# Edits to a minibinder against MLP-like protein 43

The target was MLP-like protein 43 from fabids.

Target sequence: MALSGKVEAEIEIQAPAAKFYNIFRKQLHHIPNISTERVHGAKVHEGDWENVGSVKHWDYTIEGKKTNAKEKIEAIDDDNKSITYSFFDGEISESYKSLRATLQVIDKENGAIVKWTYEYEKLKENIAAASPDSYLDLATMITKDIDAHLLKA

Starting binder sequence: SREEEMRRLFRELLRIGKAADPRYRSLMEQYLAIRAAGGEDPEAIERLIRAIREYLAEERARRAAQQ

Modelled complex:
Amino acid sequence: MALSGKVEAEIEIQAPAAKFYNIFRKQLHHIPNISTERVHGAKVHEGDWENVGSVKHWDYTIEGKKTNAKEKIEAIDDDNKSITYSFFDGEISESYKSLRATLQVIDKENGAIVKWTYEYEKLKENIAAASPDSYLDLATMITKDIDAHLLKA
Amino acid sequence: SREEEMRRLFRELLRIGKAADPRYRSLMEQYLAIRAAGGEDPEAIERLIRAIREYLAEERARRAAQQ
């Protein structure tokens, strides 16, 4: 049990890596219509949807509770299909000194591997906001929802 | 605990389950319902553990047969 740490998962998907990556890279605004049970809204708070430094406001459900947060794009590495985000404001800032996620999408012969890595620093042992593992689970469920969506199209 | 086992199995389901499979979606929804109810139904927890184990065993067998 440390206040700082990292949790990560590799998720198998059936959709091509490029199509999956494009959802996050170019089509963030579509996610509330894809993962409707988990993500309820998204809007630009500062900048735009796509560029490093831009900030979005998200409404979502985690651990059975509706909440919201700000998300900033910190880095983009298109060659490795990787994006790094930081999360802040609201409940997150009351519980975490930092909460960051890195997405990487890795080509596979029949589909792709989606890797999510959450790096965190809690403000205290018992936090009111959802745990790092719960955020990883949320990202994973959104990943599967996007995969299912892409397979129907 | 049984809840911890359920969470472990759920994470494995998320990693390798097939997103388009109706059984995957059903299991995911059952897990979320149990978590929303605070884990207060031991029978639901046990049923879900068994169901996820069955799904994962079938998926592993299918993969072994393809090699």

All structures and changes in binding described here were computed, not measured.

1. Variant A19E+M28N had a much lower predicted affinity than the starting binder. Binder Ala19, in the loop after helix 1, had rested against target Lys144, Asp147 and Ala148, while Met28 in helix 2 met target Arg38 and Met141. The variant could not be placed reliably. A carboxylate near Asp147 and a short polar group beside Met141 were both plausible liabilities.

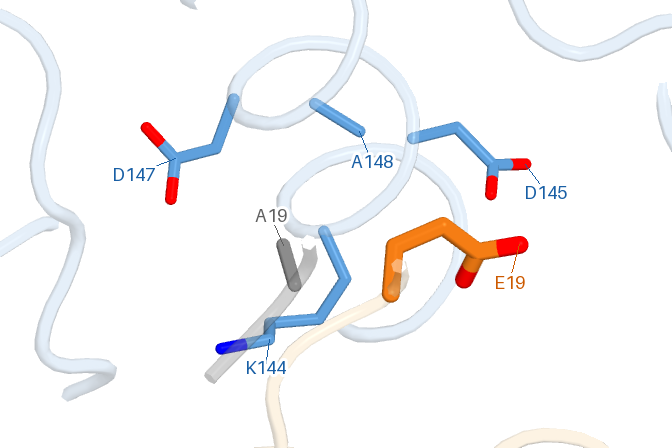
The A19E edit beside target Lys144, Asp145, Asp147 and Ala148, with the old side chain in gray, the new one in orange and target residues in blue. Each close-up shows one of several predicted models, with close polar atoms joined by dashes; a bond that most other predictions lack is treated as absent in the text.

2. The R15F+K18R form was predicted to grip the target far less tightly than the starting binder. Binder Arg15 in helix 1 had formed a backbone hydrogen bond with target strand residue Glu12, and loop residue Lys18 only grazed target Gln14. No dependable complex emerged. Phenylalanine may have suited this acidic strand poorly, but the earlier contacts did not explain so large a loss.

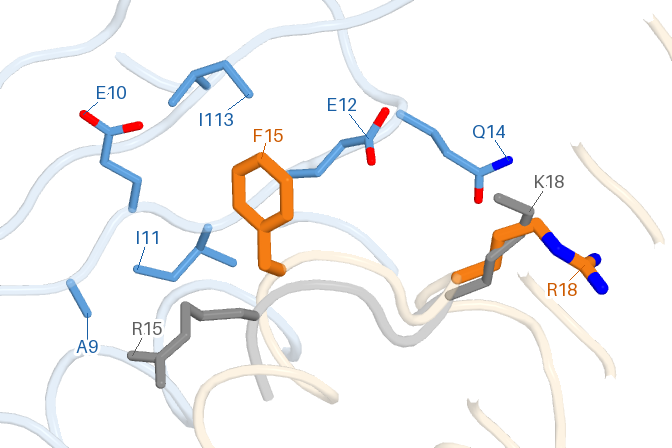
The R15F+K18R edits near target Ala9, Glu10, Ile11, Glu12 and Gln14.

3. In the presence of A19V+L32V, modelled binding appeared enhanced, and this design became the current lead. Binder Val19 still lay against target Lys144, Asp147 and Ala148, and Val32 in helix 2 kept the contact with target Met141. Helix 1 changed partners: binder Arg7, Arg11 and Leu14 picked up target Asp133, Leu136 and Ile11, respectively, although some earlier contacts were lost. The gain may have come from a resettled interface and could not be assigned to either edit.

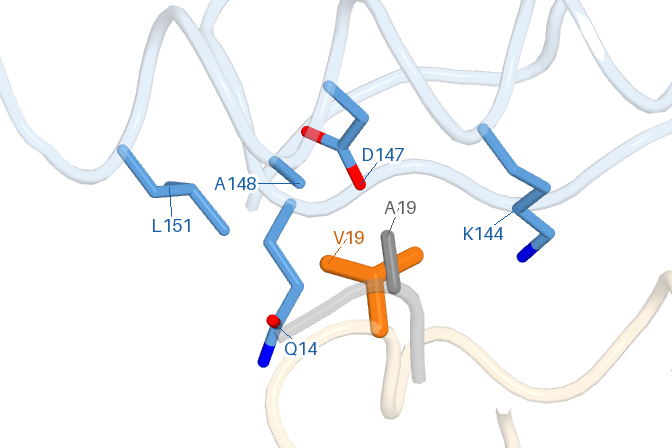
The A19V edit near target Lys144, Asp147, Ala148 and Leu151.

4. Relative to the current lead, V32L+R63M was expected to bind much more weakly. The restored binder Leu32 touched target Met141, as valine had. Binder Arg63 in helix 3 had been marginally in contact with target Glu12, whereas Met63 found no lasting partner. Extra bulk at position 32 or the loss of a positive charge near Glu12 could have been responsible.

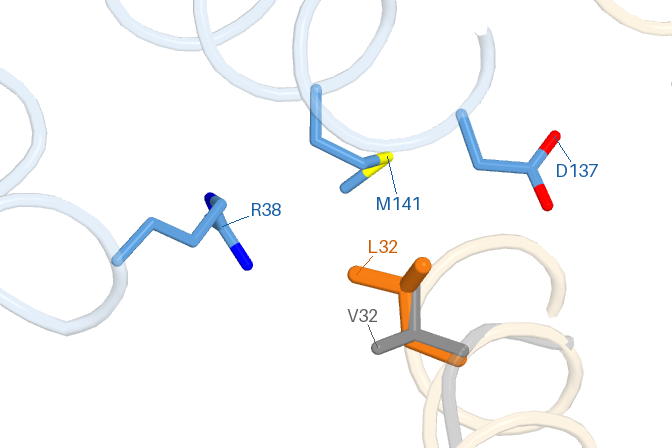
The V32L edit near target Arg38, Asp137 and Met141.

5. Variant M28V showed a far lower computed affinity than the current lead. Binder Met28 had lain against both Met141 and Lys144 of the target, and with valine there was no reliable binding arrangement. This single edit suggested that position 28 needed a hydrophobic side chain long enough to reach the target helix.

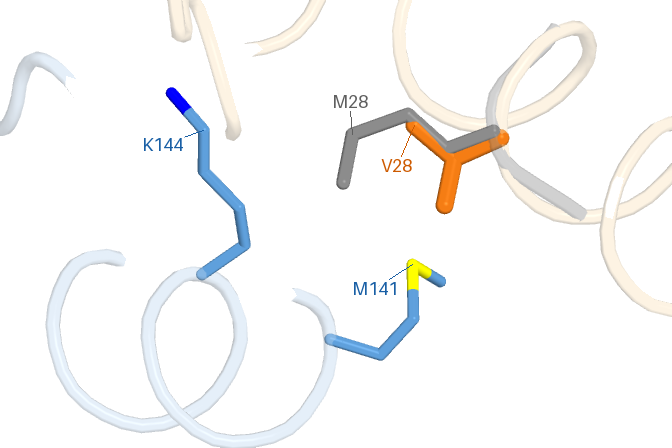
The M28V edit, overlaid on the earlier design's pose, with target Met141 and Lys144.

6. The Y24W form was modelled as holding the target much less tightly than the current lead. Binder Tyr24 in helix 2 had leaned on target Lys144 and hydrogen-bonded to it. The tryptophan variant could not be positioned with confidence. An aromatic ring can pack well along a lysine's hydrocarbon chain, but the larger indole was probably a poor fit here.

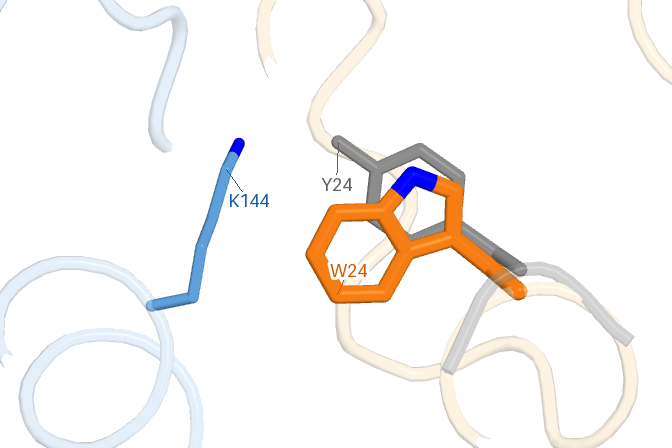
The Y24W edit beside target Lys144.

7. With E29R present, predicted binding appeared greatly diminished against the current lead. Binder Glu29 in helix 2 had formed a salt bridge with target Arg38, whereas Arg29 made no persistent contact, and the contacts of helix 1 were rearranged. The charge reversal probably replaced an attraction to Arg38 with a repulsion.

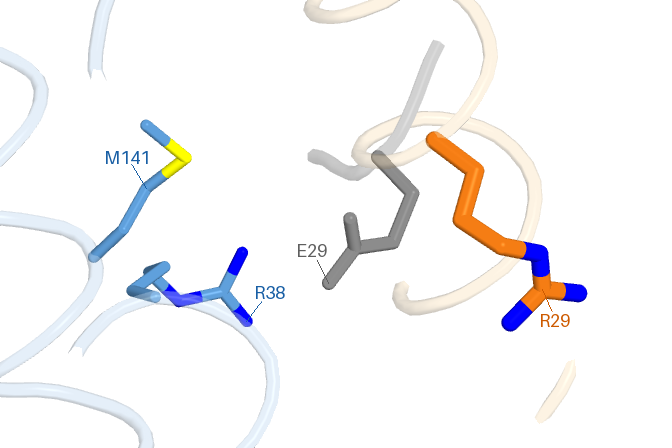
The E29R edit near target Arg38 and Met141.

8. Compared with the current lead, L14H+E29K was predicted to bind far worse. Binder Leu14 in helix 1 had contacted target Ile11 and Thr140, with backbone hydrogen bonds to Glu12 and Lys144. His14 kept only the links to Thr140 and Lys144. Binder Lys29, like the arginine before it, gave up the salt bridge to target Arg38. Both the more polar residue at 14 and the positive charge at 29 may have contributed.

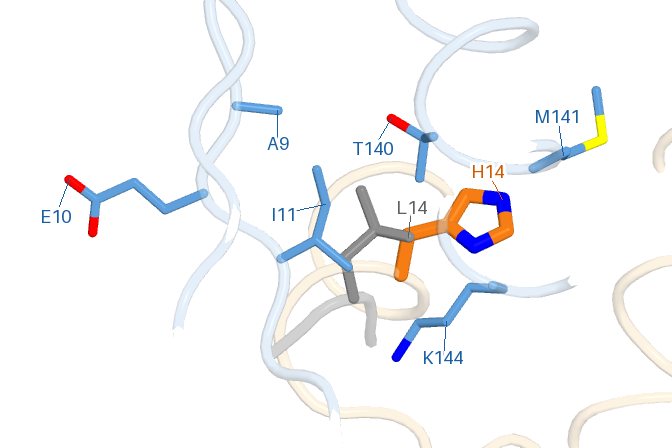
The L14H edit among target Ile11, Thr140, Met141 and Lys144.

9. Variant Y24A+Y31D fell well below the current lead in computed affinity. These helix 2 tyrosines had each supplied packing and a hydrogen bond, binder Tyr24 to target Lys144 and binder Tyr31 to target Asp137. Neither replacement stayed in contact with the target. The loss of the rings was a likely cause, perhaps compounded by placing a negative charge near Asp137.

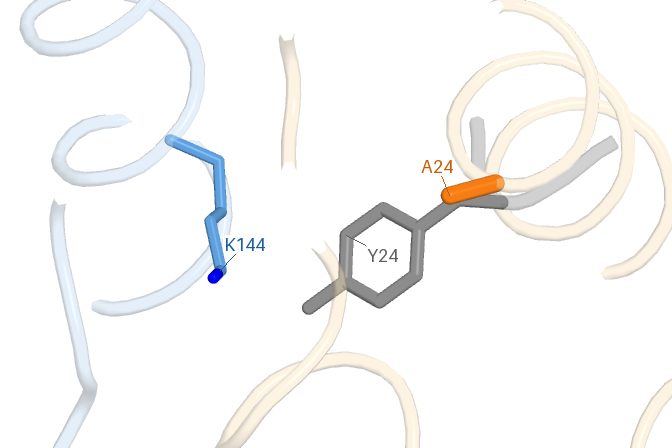
The Y24A edit beside target Lys144.

10. The M28I+R35K form was predicted to grip the target about as tightly as the current lead, and it was not carried forward. Binder Ile28 retained target Met141 but not Lys144. Binder Arg35 in helix 2 had made a hydrogen bond to target Ser134 and a salt bridge to Asp137, both of which Lys35 lost. Those polar links thus seemed dispensable or were compensated elsewhere. Isoleucine, one carbon larger than valine, apparently had enough reach at position 28.

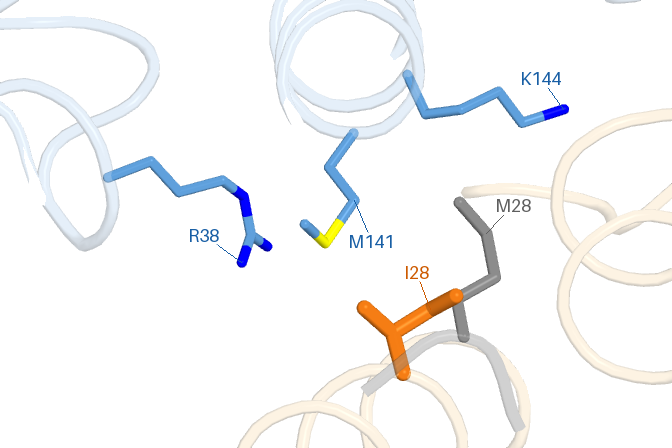
The M28I edit near target Arg38, Met141 and Lys144.

11. In the presence of R7E, modelled binding was sharply reduced from that of the current lead. Binder Arg7 in helix 1 had lain against target Asp133 and formed a salt bridge with it. The glutamate variant yielded no trustworthy complex, consistent with repulsion from the acidic patch of Asp133 and Asp137.

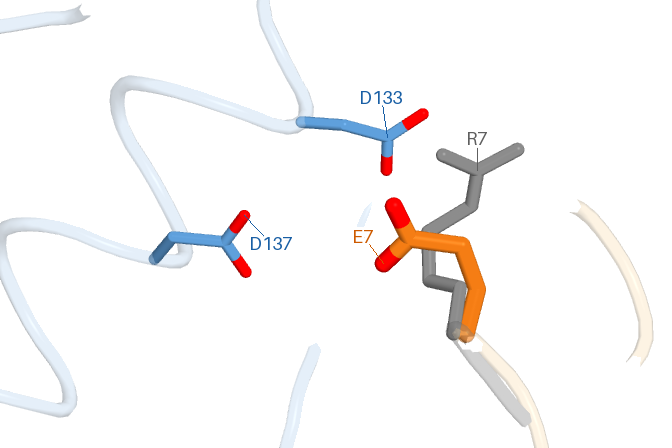
The R7E edit, overlaid on the earlier design's pose, with target Asp133 and Asp137.

12. Relative to the current lead, R15E+Y24F was expected to bind much better, and it took over as the lead. Binder Arg15 had been salt-bridged to target Glu10. Glu15 instead lay against target Ala9 and Glu10 and made a backbone hydrogen bond with Glu12. Binder Phe24 kept the packing on target Lys144 without tyrosine's hydrogen bond, so the hydroxyl appeared unnecessary. Elsewhere, binder Leu14 regained target Met141, and the backbone of binder Gly17 bonded to Lys144. Charge alone did not explain a gain with glutamate beside an acidic strand. A better overall fit was possible, but neither edit was tested alone.

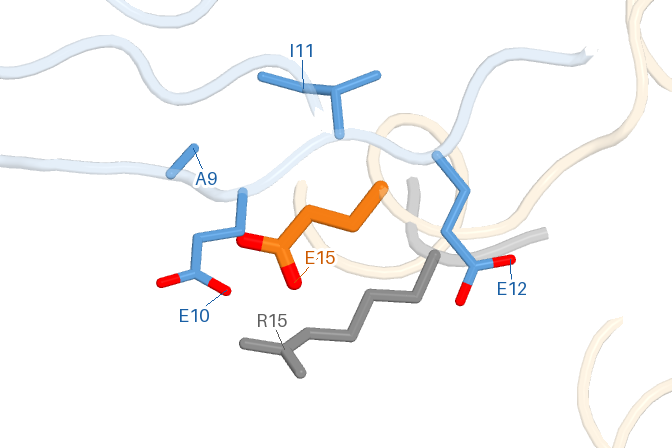
The R15E edit beside target Ala9, Glu10, Ile11 and Glu12.

13. Variant L14P+V19Y had a far lower predicted affinity than the current lead and no well-defined position on the target. Binder Leu14 had packed against target Thr140 and Met141, with its backbone bonded to Lys144, and Val19 had sat against target Lys144, Asp147 and Ala148. Proline may have distorted helix 1, and tyrosine may have crowded the loop site.

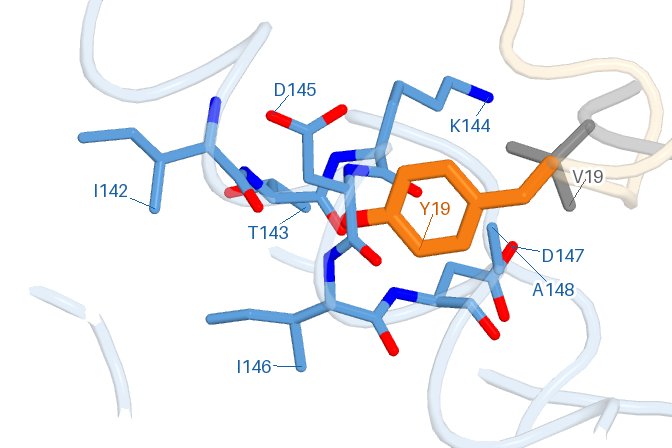
The V19Y edit, overlaid on the earlier design's pose, with target residues Ile142 to Ala148.

14. The R11M+V32W form was computed to hold the target far more loosely than the current lead. Binder Arg11 in helix 1 had formed salt bridges with target Asp133 and Asp137, hydrogen-bonded to the Asp133 backbone and rested on Leu136. Binder Val32 had touched target Met141. The variant could not be placed reliably. Methionine could not reproduce arginine's polar bonds, and tryptophan may have been too bulky beside Met141.

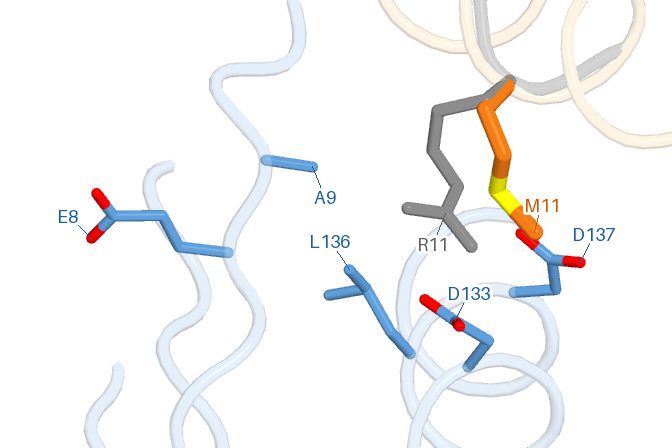
The R11M edit near target Asp133, Leu136 and Asp137.

15. With V19A, predicted binding appeared enhanced over the current lead, which this design replaced. The restored binder Ala19 touched the same target residues as valine: Lys144, Asp147 and Ala148. Binder Glu15 lost its contact with target Glu10. The contacts offered no clear explanation, although a methyl group may simply have fitted the site more comfortably. The result also hinted that L32V had driven the gain in design 3, though the surrounding sequence had since changed.

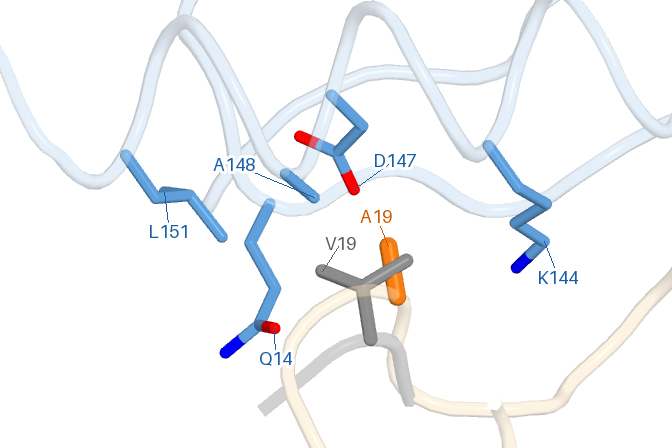
The V19A edit near target Lys144, Asp147, Ala148 and Leu151.

16. Against the current lead, A19W+V32L was predicted to bind much worse. Both edits enlarged small contact residues, binder Ala19 facing target Lys144, Asp147 and Ala148, and binder Val32 facing target Met141. No credible complex resulted. Crowding by tryptophan was a likely factor, but the return of leucine at 32 had also accompanied a large loss in design 4.

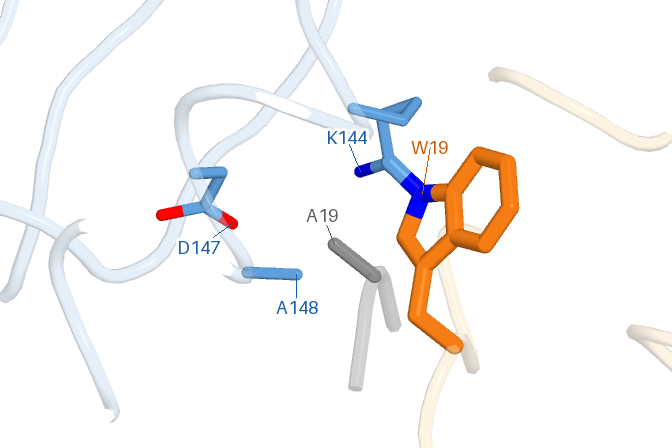
The A19W edit beside target Lys144, Asp147 and Ala148.

17. Variant E15A+A19R was far below the current lead in modelled affinity. Binder Ala15 preserved the backbone hydrogen bond with target Glu12. Binder Arg19 kept target Lys144 and Ala148, lost Asp147 and formed a salt bridge with Asp145, but it also approached the like-charged Arg38. Meanwhile, binder Arg25 and Glu29 lost their salt bridges to target Asp145 and Arg38, respectively. The long arginine may have disrupted this network, although a cost from removing Glu15 could not be excluded.

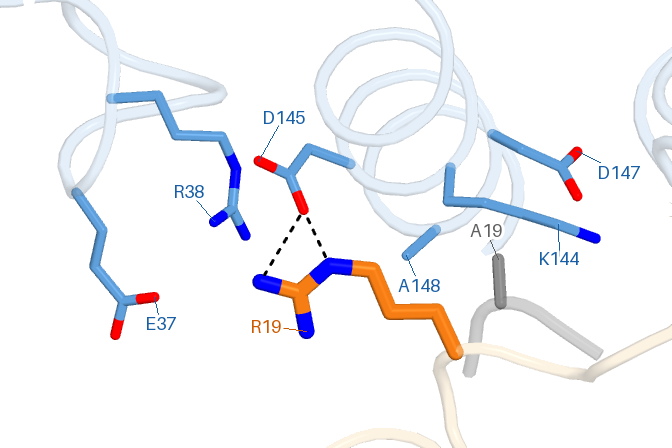
The A19R edit near target Arg38, Lys144, Asp145, Asp147 and Ala148.

18. The L14K form was predicted to grip the target much less tightly than the current lead. Binder Leu14 had covered target Thr140 and Met141, and the lysine variant adopted no dependable arrangement. The edit probably forced a charge into a largely nonpolar contact, close to the positive target Lys144.

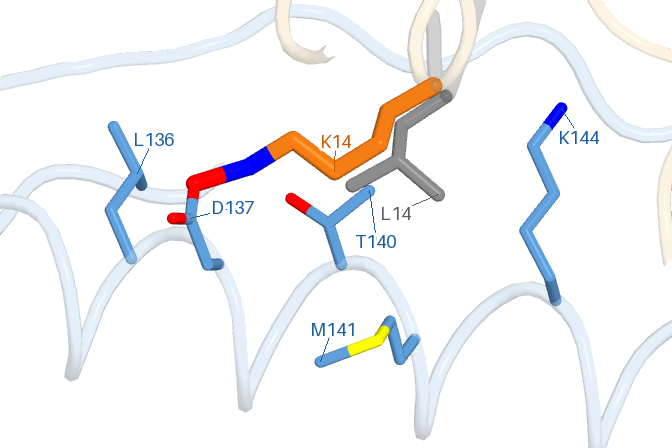
The L14K edit among target Leu136, Asp137, Thr140, Met141 and Lys144.

The best design overall was design 15, which differed from the starting binder by R15E+Y24F+L32V. It had a confidently modelled interface and was predicted to bind far better than the start.

Final binder sequence: SREEEMRRLFRELLEIGKAADPRFRSLMEQYVAIRAAGGEDPEAIERLIRAIREYLAEERARRAAQQ

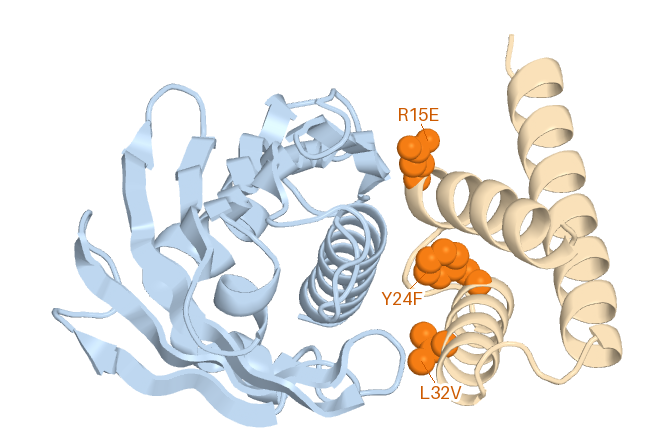
The whole final complex, with the target in pale blue, the binder in pale orange and the side chains that differ from the start as orange spheres.

The predictions favored a binder that covered target Thr140, Met141 and Lys144 with closely fitted nonpolar side chains. On the binder, these were leucine at 14, methionine or possibly isoleucine at 28, phenylalanine at 24 and valine at 32, although the last two were introduced only alongside other edits. Alanine was preferred at loop position 19, against target Lys144, Asp147 and Ala148. Around this core, the models favored binder Arg7 and Arg11 facing target Asp133 and Asp137, and binder Glu29 facing target Arg38. Binder Glu15 paired with target Glu12 through its backbone, leaving the role of its side chain uncertain.

The clearest edits to avoid, each predicted to be very costly on its own, were charge reversal at binder position 7 or 29, lysine at 14, tryptophan at 24 and valine at 28. Large or charged residues at 19, residues larger than valine at 32 and removal of Arg11 also appeared unfavorable, but that evidence came only from paired edits.